Side-Chain Chemistry at a Minibinder Interface with a Dyadobacter SRPBCC Protein

The site on this SRPBCC domain-containing protein from Dyadobacter posed a problem of mixed chemistry. Methionines and aromatic rings lay among serines and many acidic residues, so a binder had to cover nonpolar surface without stranding polar groups away from water or hydrogen-bond partners.

Target sequence: METKRIEEAILINAPAEKIWQVITEDKYNRDWLIEFGAGNIADTDWHEGSKALFMDESKSGMAGVIEESRPFEKITVAYTGIVTDGEEDYESEMAQQMNGYREVYILEEKGDAVRLSISCDMDKEYYDDMAAAWRKALEKMKELSENL

Starting 90-residue minibinder: MLLGEGFKRRQKKFLEPMIERILSANEKEFLQFYDREKNVLLNLFKQYLSKEEIEEIEKEAEKVEGEAGRNYKKFTLLAKKGRKKLKELE

This is the structural model for those sequences.
């Protein structure tokens, strides 16, 4: 599978702690996950070592682990499989193709503001659509964070 | 993060070659990957085939003696019907 890495960033006029809430708390993250499709959820506690499932309304999507979680600084999600119709799958060829895909969130203090950067492995075919979705999601995260 | 329509397109791109792999395999070859792939394949076929279509296929496959033969017949019938359904969606 040929891949291309999405790199997108946005400057947010809010403390890193508030941005962290917007990323990790269900009541906020459902509002920016919608940019990737209706009814999307993150099923994880975002703690290092925890399982993470990212699913749409059909309970289909991506499965992985929170490989690294440094509060207010960094999250790395390492994908290891998929979910189909609510069933986790780590063994099929489709699931195995996800191994090595990573999604990284970085918060960097920039004076009184914080830069939120995402870096995400993506199948080349989906790069344009998903990069656009990430740009919209980052704008929503900025809006949410600045109004907390 | 690949969700929604993007994920569904990825699922389709996986399913199409697997359909051809199933239809080109003899029973012995099919069984080499059956255990690993069966659950995801069935879940993917359910996205394109109605409950009634799947029940009809299962009933037809039950006519085959032996569990291995039944599974092979079931998945070849799923693959044939699934291939037809996927072409209708193009």

The binder met the site with its N-terminal loop and first two helices. Each candidate carried one or two replacements in the parent sequence, the best binder at that point, and was compared with it. All structures and binding effects were computed rather than measured, and may be mistaken.

1. Phe14Tyr added a hydroxyl to a first-helix ring that rested against the target's Glu93 and Met94. The modelled interaction became stronger, and the replacement was kept. Tyr14 retained only the Met94 contact, while binder Val40 and Asn43 gained contacts with target Asp89 and Asp85, respectively. A more polar ring may have suited this acidic neighbourhood.

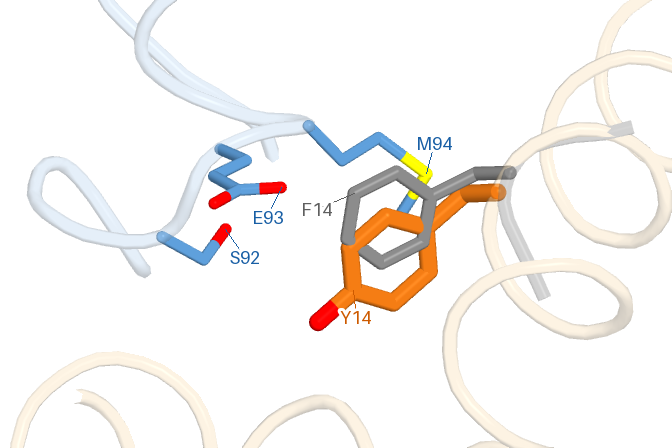
Phe14Tyr beside target Ser92, Glu93 and Met94, with the old side chain gray, the new one orange and target residues blue. Here and below, any dashes link polar atoms that lie close in one sampled model; only those that persist from model to model count as bonds in the text.

2. Gly4Leu and Phe7Leu were made together. In the loop, Gly4 had grazed target Phe36 and Asp56; in the first helix, Phe7 had covered target Ser60, Gly61, Met62 and Ile82. The pair weakened the modelled interaction and was discarded. Leu4 only brushed Asp56, and Leu7 kept Ser60 alone. Despite some gains elsewhere, binder Leu2 lost target Tyr126, and binder Leu3 lost target Asn40 and Phe54, suggesting that the loop had shifted.

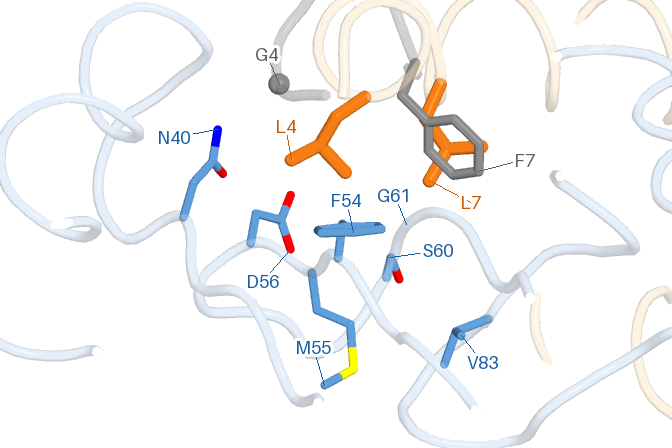
Gly4Leu and Phe7Leu with target Asn40, Phe54, Asp56, Ser60 and Gly61.

3. Lys8Arg altered a first-helix residue that scarcely reached the target's Asp56. The modelled interaction was essentially unchanged, so the parent sequence stood. Arg8 formed a salt bridge with Asp56 and a hydrogen bond to target Ser58, gains perhaps offset by the cost of removing water from these groups.

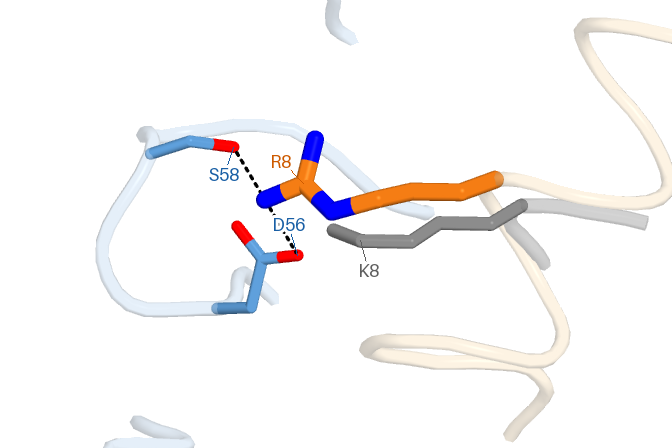
Lys8Arg with target Asp56 and Ser58.

4. Phe7Leu, now alone, removed the ring lying against target Ser60, Gly61, Met62 and Ile82. This candidate had a stronger modelled interaction and became the parent sequence. Leu7 touched only Ser60 and Gly61, so the contacts did not explain the gain, although a smaller side chain may have fitted more easily. The result implicated Gly4Leu in the setback of candidate 2.

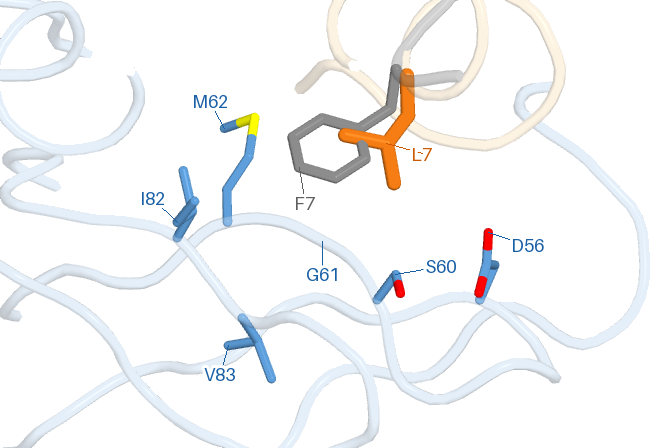
Phe7Leu with target Ser60, Gly61, Met62 and Ile82.

5. Leu3Glu was combined with Glu37Lys. Leu3 had nestled against target Asn40, Phe54 and Met55. Glu37, in the second helix, had contacted target Ser92 and Glu93, hydrogen-bonding to the latter's backbone despite their like charges. The modelled interaction grew far weaker, and neither replacement was kept. No reliable binding geometry emerged. A charge beside nonpolar residues, loss of the backbone bond, or both could have been responsible.

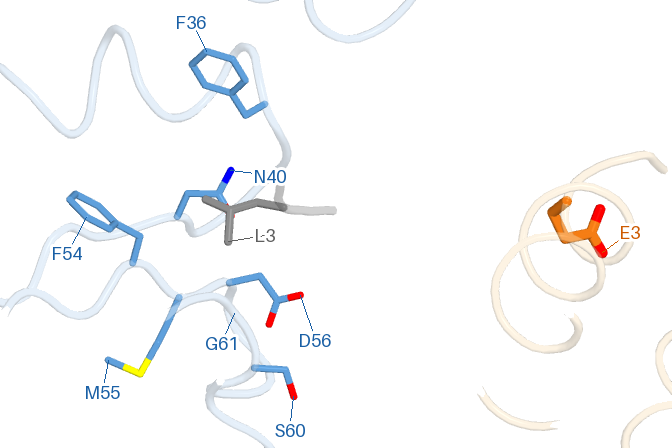
Leu3Glu, laid onto the earlier design's pose, with target Asn40, Phe54 and Met55.

6. Leu2Met changed a loop residue in contact with the target's Tyr126 and Met130. Little changed in the strength of the modelled interaction, and Leu2 stayed. Met2 reached target Met62, Met122, Asp123 and Tyr126, and binder Arg10 gained a hydrogen bond to target Gln97. One nonpolar fit had apparently been traded for another of similar worth.

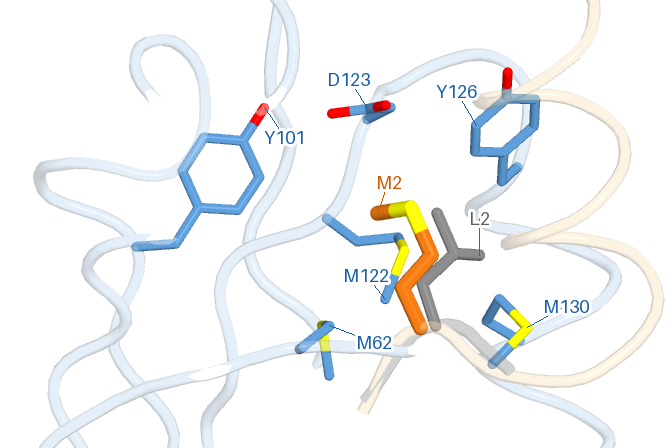
Leu2Met with target Met62, Met122, Asp123, Tyr126 and Met130.

7. Glu37Arg reversed the charge of the binder residue that lay against target Ser92 and bonded to the backbone of target Glu93. A far weaker modelled interaction followed, and the candidate was dropped. It could not be placed on the target with confidence. Although arginine removed a like-charge pairing, its side chain could not accept a backbone hydrogen bond as a carboxylate does, which probably mattered more.

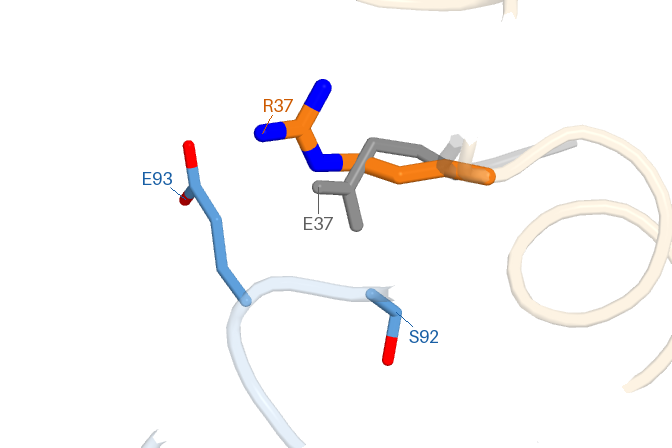
Glu37Arg, laid onto the earlier design's pose, with target Ser92 and Glu93.

8. Leu3Ser put a small polar group where leucine had met the target's Asn40, Phe54 and Met55. The modelled interaction weakened, so leucine was retained. Ser3 hydrogen-bonded to the backbone of target Phe36, seemingly too little compensation for the lost nonpolar packing.

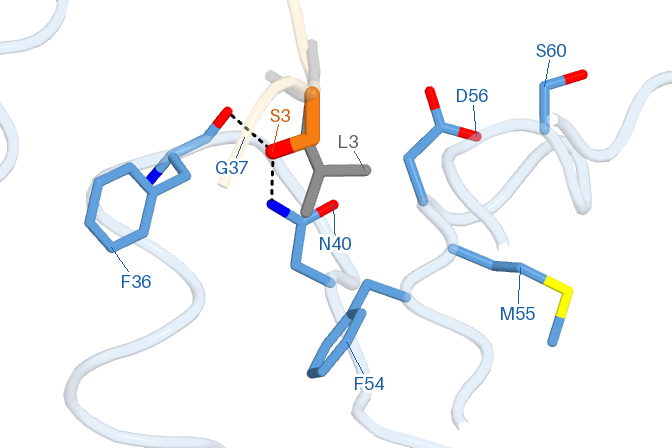
Leu3Ser with target Phe36, Asn40, Phe54 and Met55.

9. Met1Pro was paired with Leu2Met. Met1 had touched target Leu33, Phe36, Phe54 and Glu103, bonding to the last through its backbone, while Leu2 had touched target Tyr126 and Met130. Together they strengthened the modelled interaction, and both were carried forward. Pro1 exchanged Glu103 for target Trp134, Met2 repeated its contacts from candidate 6, and binder Arg10 gained target Met98 and Tyr101. Since Leu2Met alone had been neutral, the gain probably depended on proline, whose rigid ring may have suited the aromatic cluster.

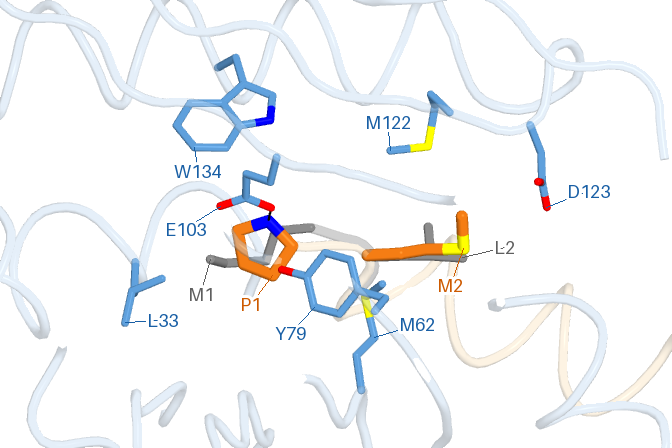
Met1Pro and Leu2Met with target Leu33, Met62, Glu103, Met122 and Trp134.

10. Leu7Phe restored the original ring where leucine contacted target Ser60 and Gly61. The result was a weaker modelled interaction, and Leu7 remained. Phe7 additionally reached target Met62 and Ile82, but broader contact evidently did not mean a better fit.

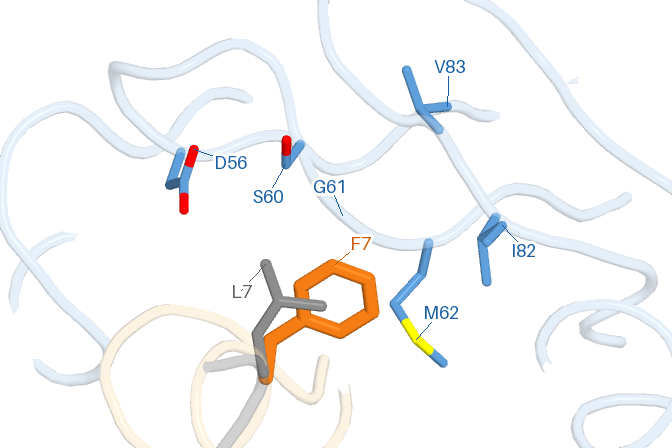
Leu7Phe with target Ser60, Gly61, Met62 and Ile82.

11. Leu7Phe was next accompanied by Glu58Lys. Leu7 had sat against target Ser60 and Gly61, whereas Glu58, in the binder's third helix, had no persistent partner on the target. The modelled interaction was weaker, and the pair was set aside. Phe7 again added target Met62 and Ile82, and Lys58 made no lasting contact, so the ring was the likelier cause.

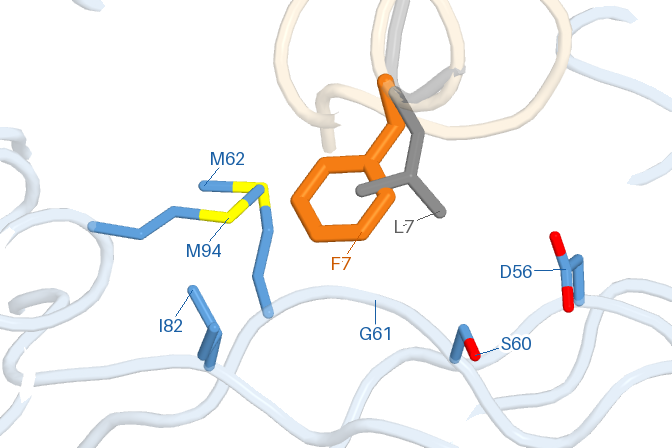
Leu7Phe with target Ser60, Gly61, Met62, Ile82 and Met94.

12. Arg9Lys and Glu37Arg were introduced together. In the first helix, Arg9 had leaned on target Tyr126 and formed a salt bridge with target Asp129; Glu37 had engaged target Ser92 and Glu93. The modelled interaction weakened greatly, leaving the parent sequence in place. No dependable complex was predicted. Glu37Arg had done as much alone, so the effect of Lys9 could not be judged.

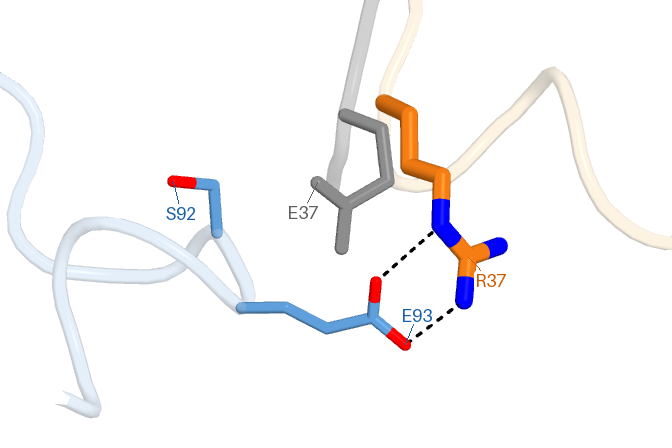
Glu37Arg with target Ser92 and Glu93.

13. Gly6Val and Lys8His changed the first helix, where Gly6 had skimmed target Tyr126 and Lys8 now lacked a steady contact. The modelled interaction grew stronger, and both entered the parent sequence. Val6 packed against target Tyr126 and Met130, and His8 hydrogen-bonded to target Asp56 and Ser58. The binder's Gly4 backbone and Gln11 gained bonds to target Asp56 and Ser60, respectively. Binder Met2 lost Tyr126, which binder Arg10 took up in place of target Met98 and Tyr101. Added nonpolar burial and new hydrogen bonds may both have helped, but neither replacement was tested alone.

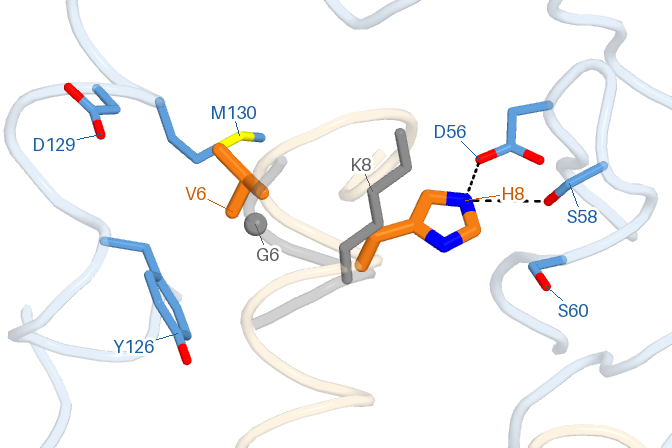
Gly6Val and Lys8His with target Asp56, Ser58, Tyr126 and Met130.

14. Arg10Met replaced a first-helix residue that had a hydrogen bond to the target's Gln97, a salt bridge with its Asp123 and contact with its Tyr126. The modelled interaction held roughly steady, and the replacement was not adopted. Met10 lay against target Met98 and Tyr126, suggesting that nonpolar packing could substitute for the polar bonds.

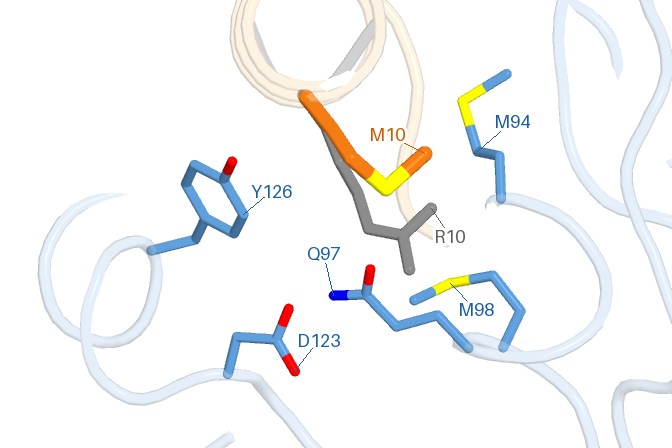
Arg10Met with target Gln97, Met98, Asp123 and Tyr126.

15. Leu7Phe, now flanked by binder Val6 and His8, enlarged the residue facing target Ser60 and Gly61. It weakened the modelled interaction and was not retained. Phe7 added target Ile82, but hydrogen bonds disappeared from binder Gly4 to target Asp56 and from binder Gln11 and Gln47 to target Ser60. The ring may have crowded this polar network.

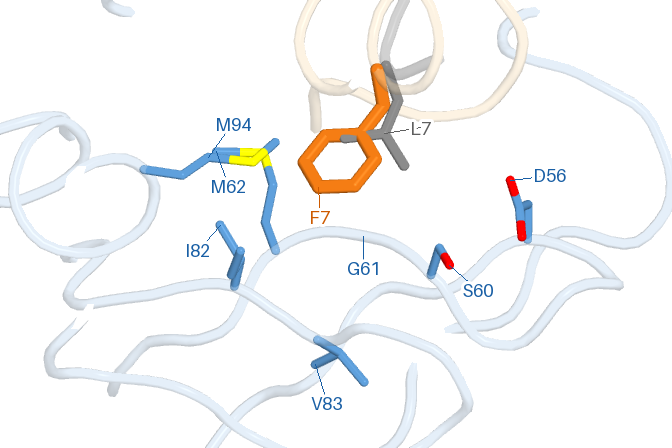
Leu7Phe with target Asp56, Ser60, Gly61 and Ile82.

16. Leu7Ile moved the branch point of the side chain touching target Ser60 and Gly61. The modelled interaction was about as strong as before, and leucine stayed. Ile7 contacted target Asp56 and Ser60, while binder Leu3 gained target Phe36. Size seemed to matter more here than branching.

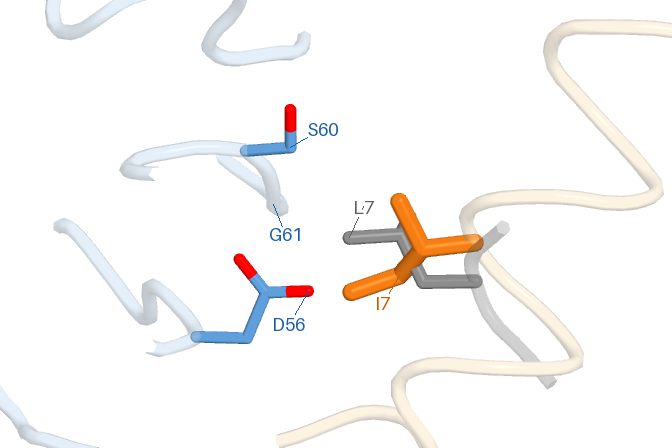
Leu7Ile with target Asp56, Ser60 and Gly61.

17. Met2Leu was joined by Glu37Met. Met2 had contacted target Met62 and Met122, and Glu37 had kept its hold on target Ser92 and Glu93. The modelled interaction became far weaker, and the candidate was rejected. Its placement on the target was uncertain. Leucine had been tolerated at position 2 earlier, so loss of the carboxylate was the more plausible cause, though it was not isolated here.

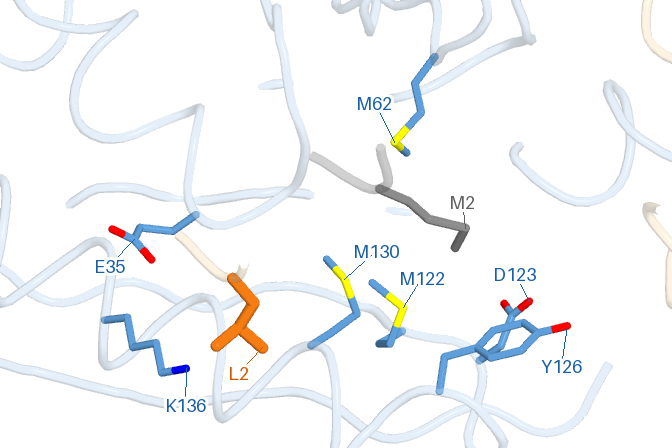
Met2Leu, laid onto the earlier design's pose, with target Met62, Met122, Tyr126 and Met130.

The best design was candidate 13, which carried Met1Pro, Leu2Met, Gly6Val, Phe7Leu, Lys8His and Phe14Tyr. Its modelled interaction was far stronger than that of the starting design, and its interface was predicted with confidence.

Final sequence: PMLGEVLHRRQKKYLEPMIERILSANEKEFLQFYDREKNVLLNLFKQYLSKEEIEEIEKEAEKVEGEAGRNYKKFTLLAKKGRKKLKELE

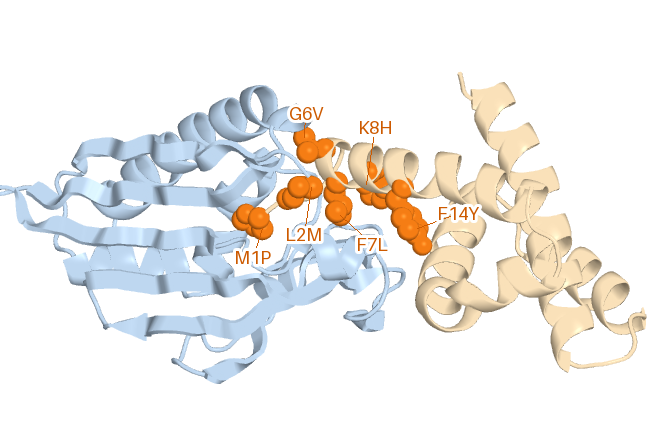
The whole final complex, with the target pale blue, the binder pale orange and side chains that differ from the start as orange spheres.

For this target, the predictions favored a nonpolar binder N-terminus: Pro1 against the target's Leu33, Phe36, Phe54 and Trp134, Met2 against its Met62 and Met122, and Leu3 against its Phe54 and Met55. In the first helix they favored leucine or isoleucine at position 7, tyrosine at 14, and nonpolar Val6 together with hydrogen-bonding His8, while position 10 accepted arginine or methionine. In the second helix they favored Glu37, bonded to the backbone of target Glu93; every candidate lacking it fared far worse. They argued against a polar residue at position 3, phenylalanine at 7, probably a bulky residue at 4, and a positive charge at 37, however inviting the neighbouring target acid appeared.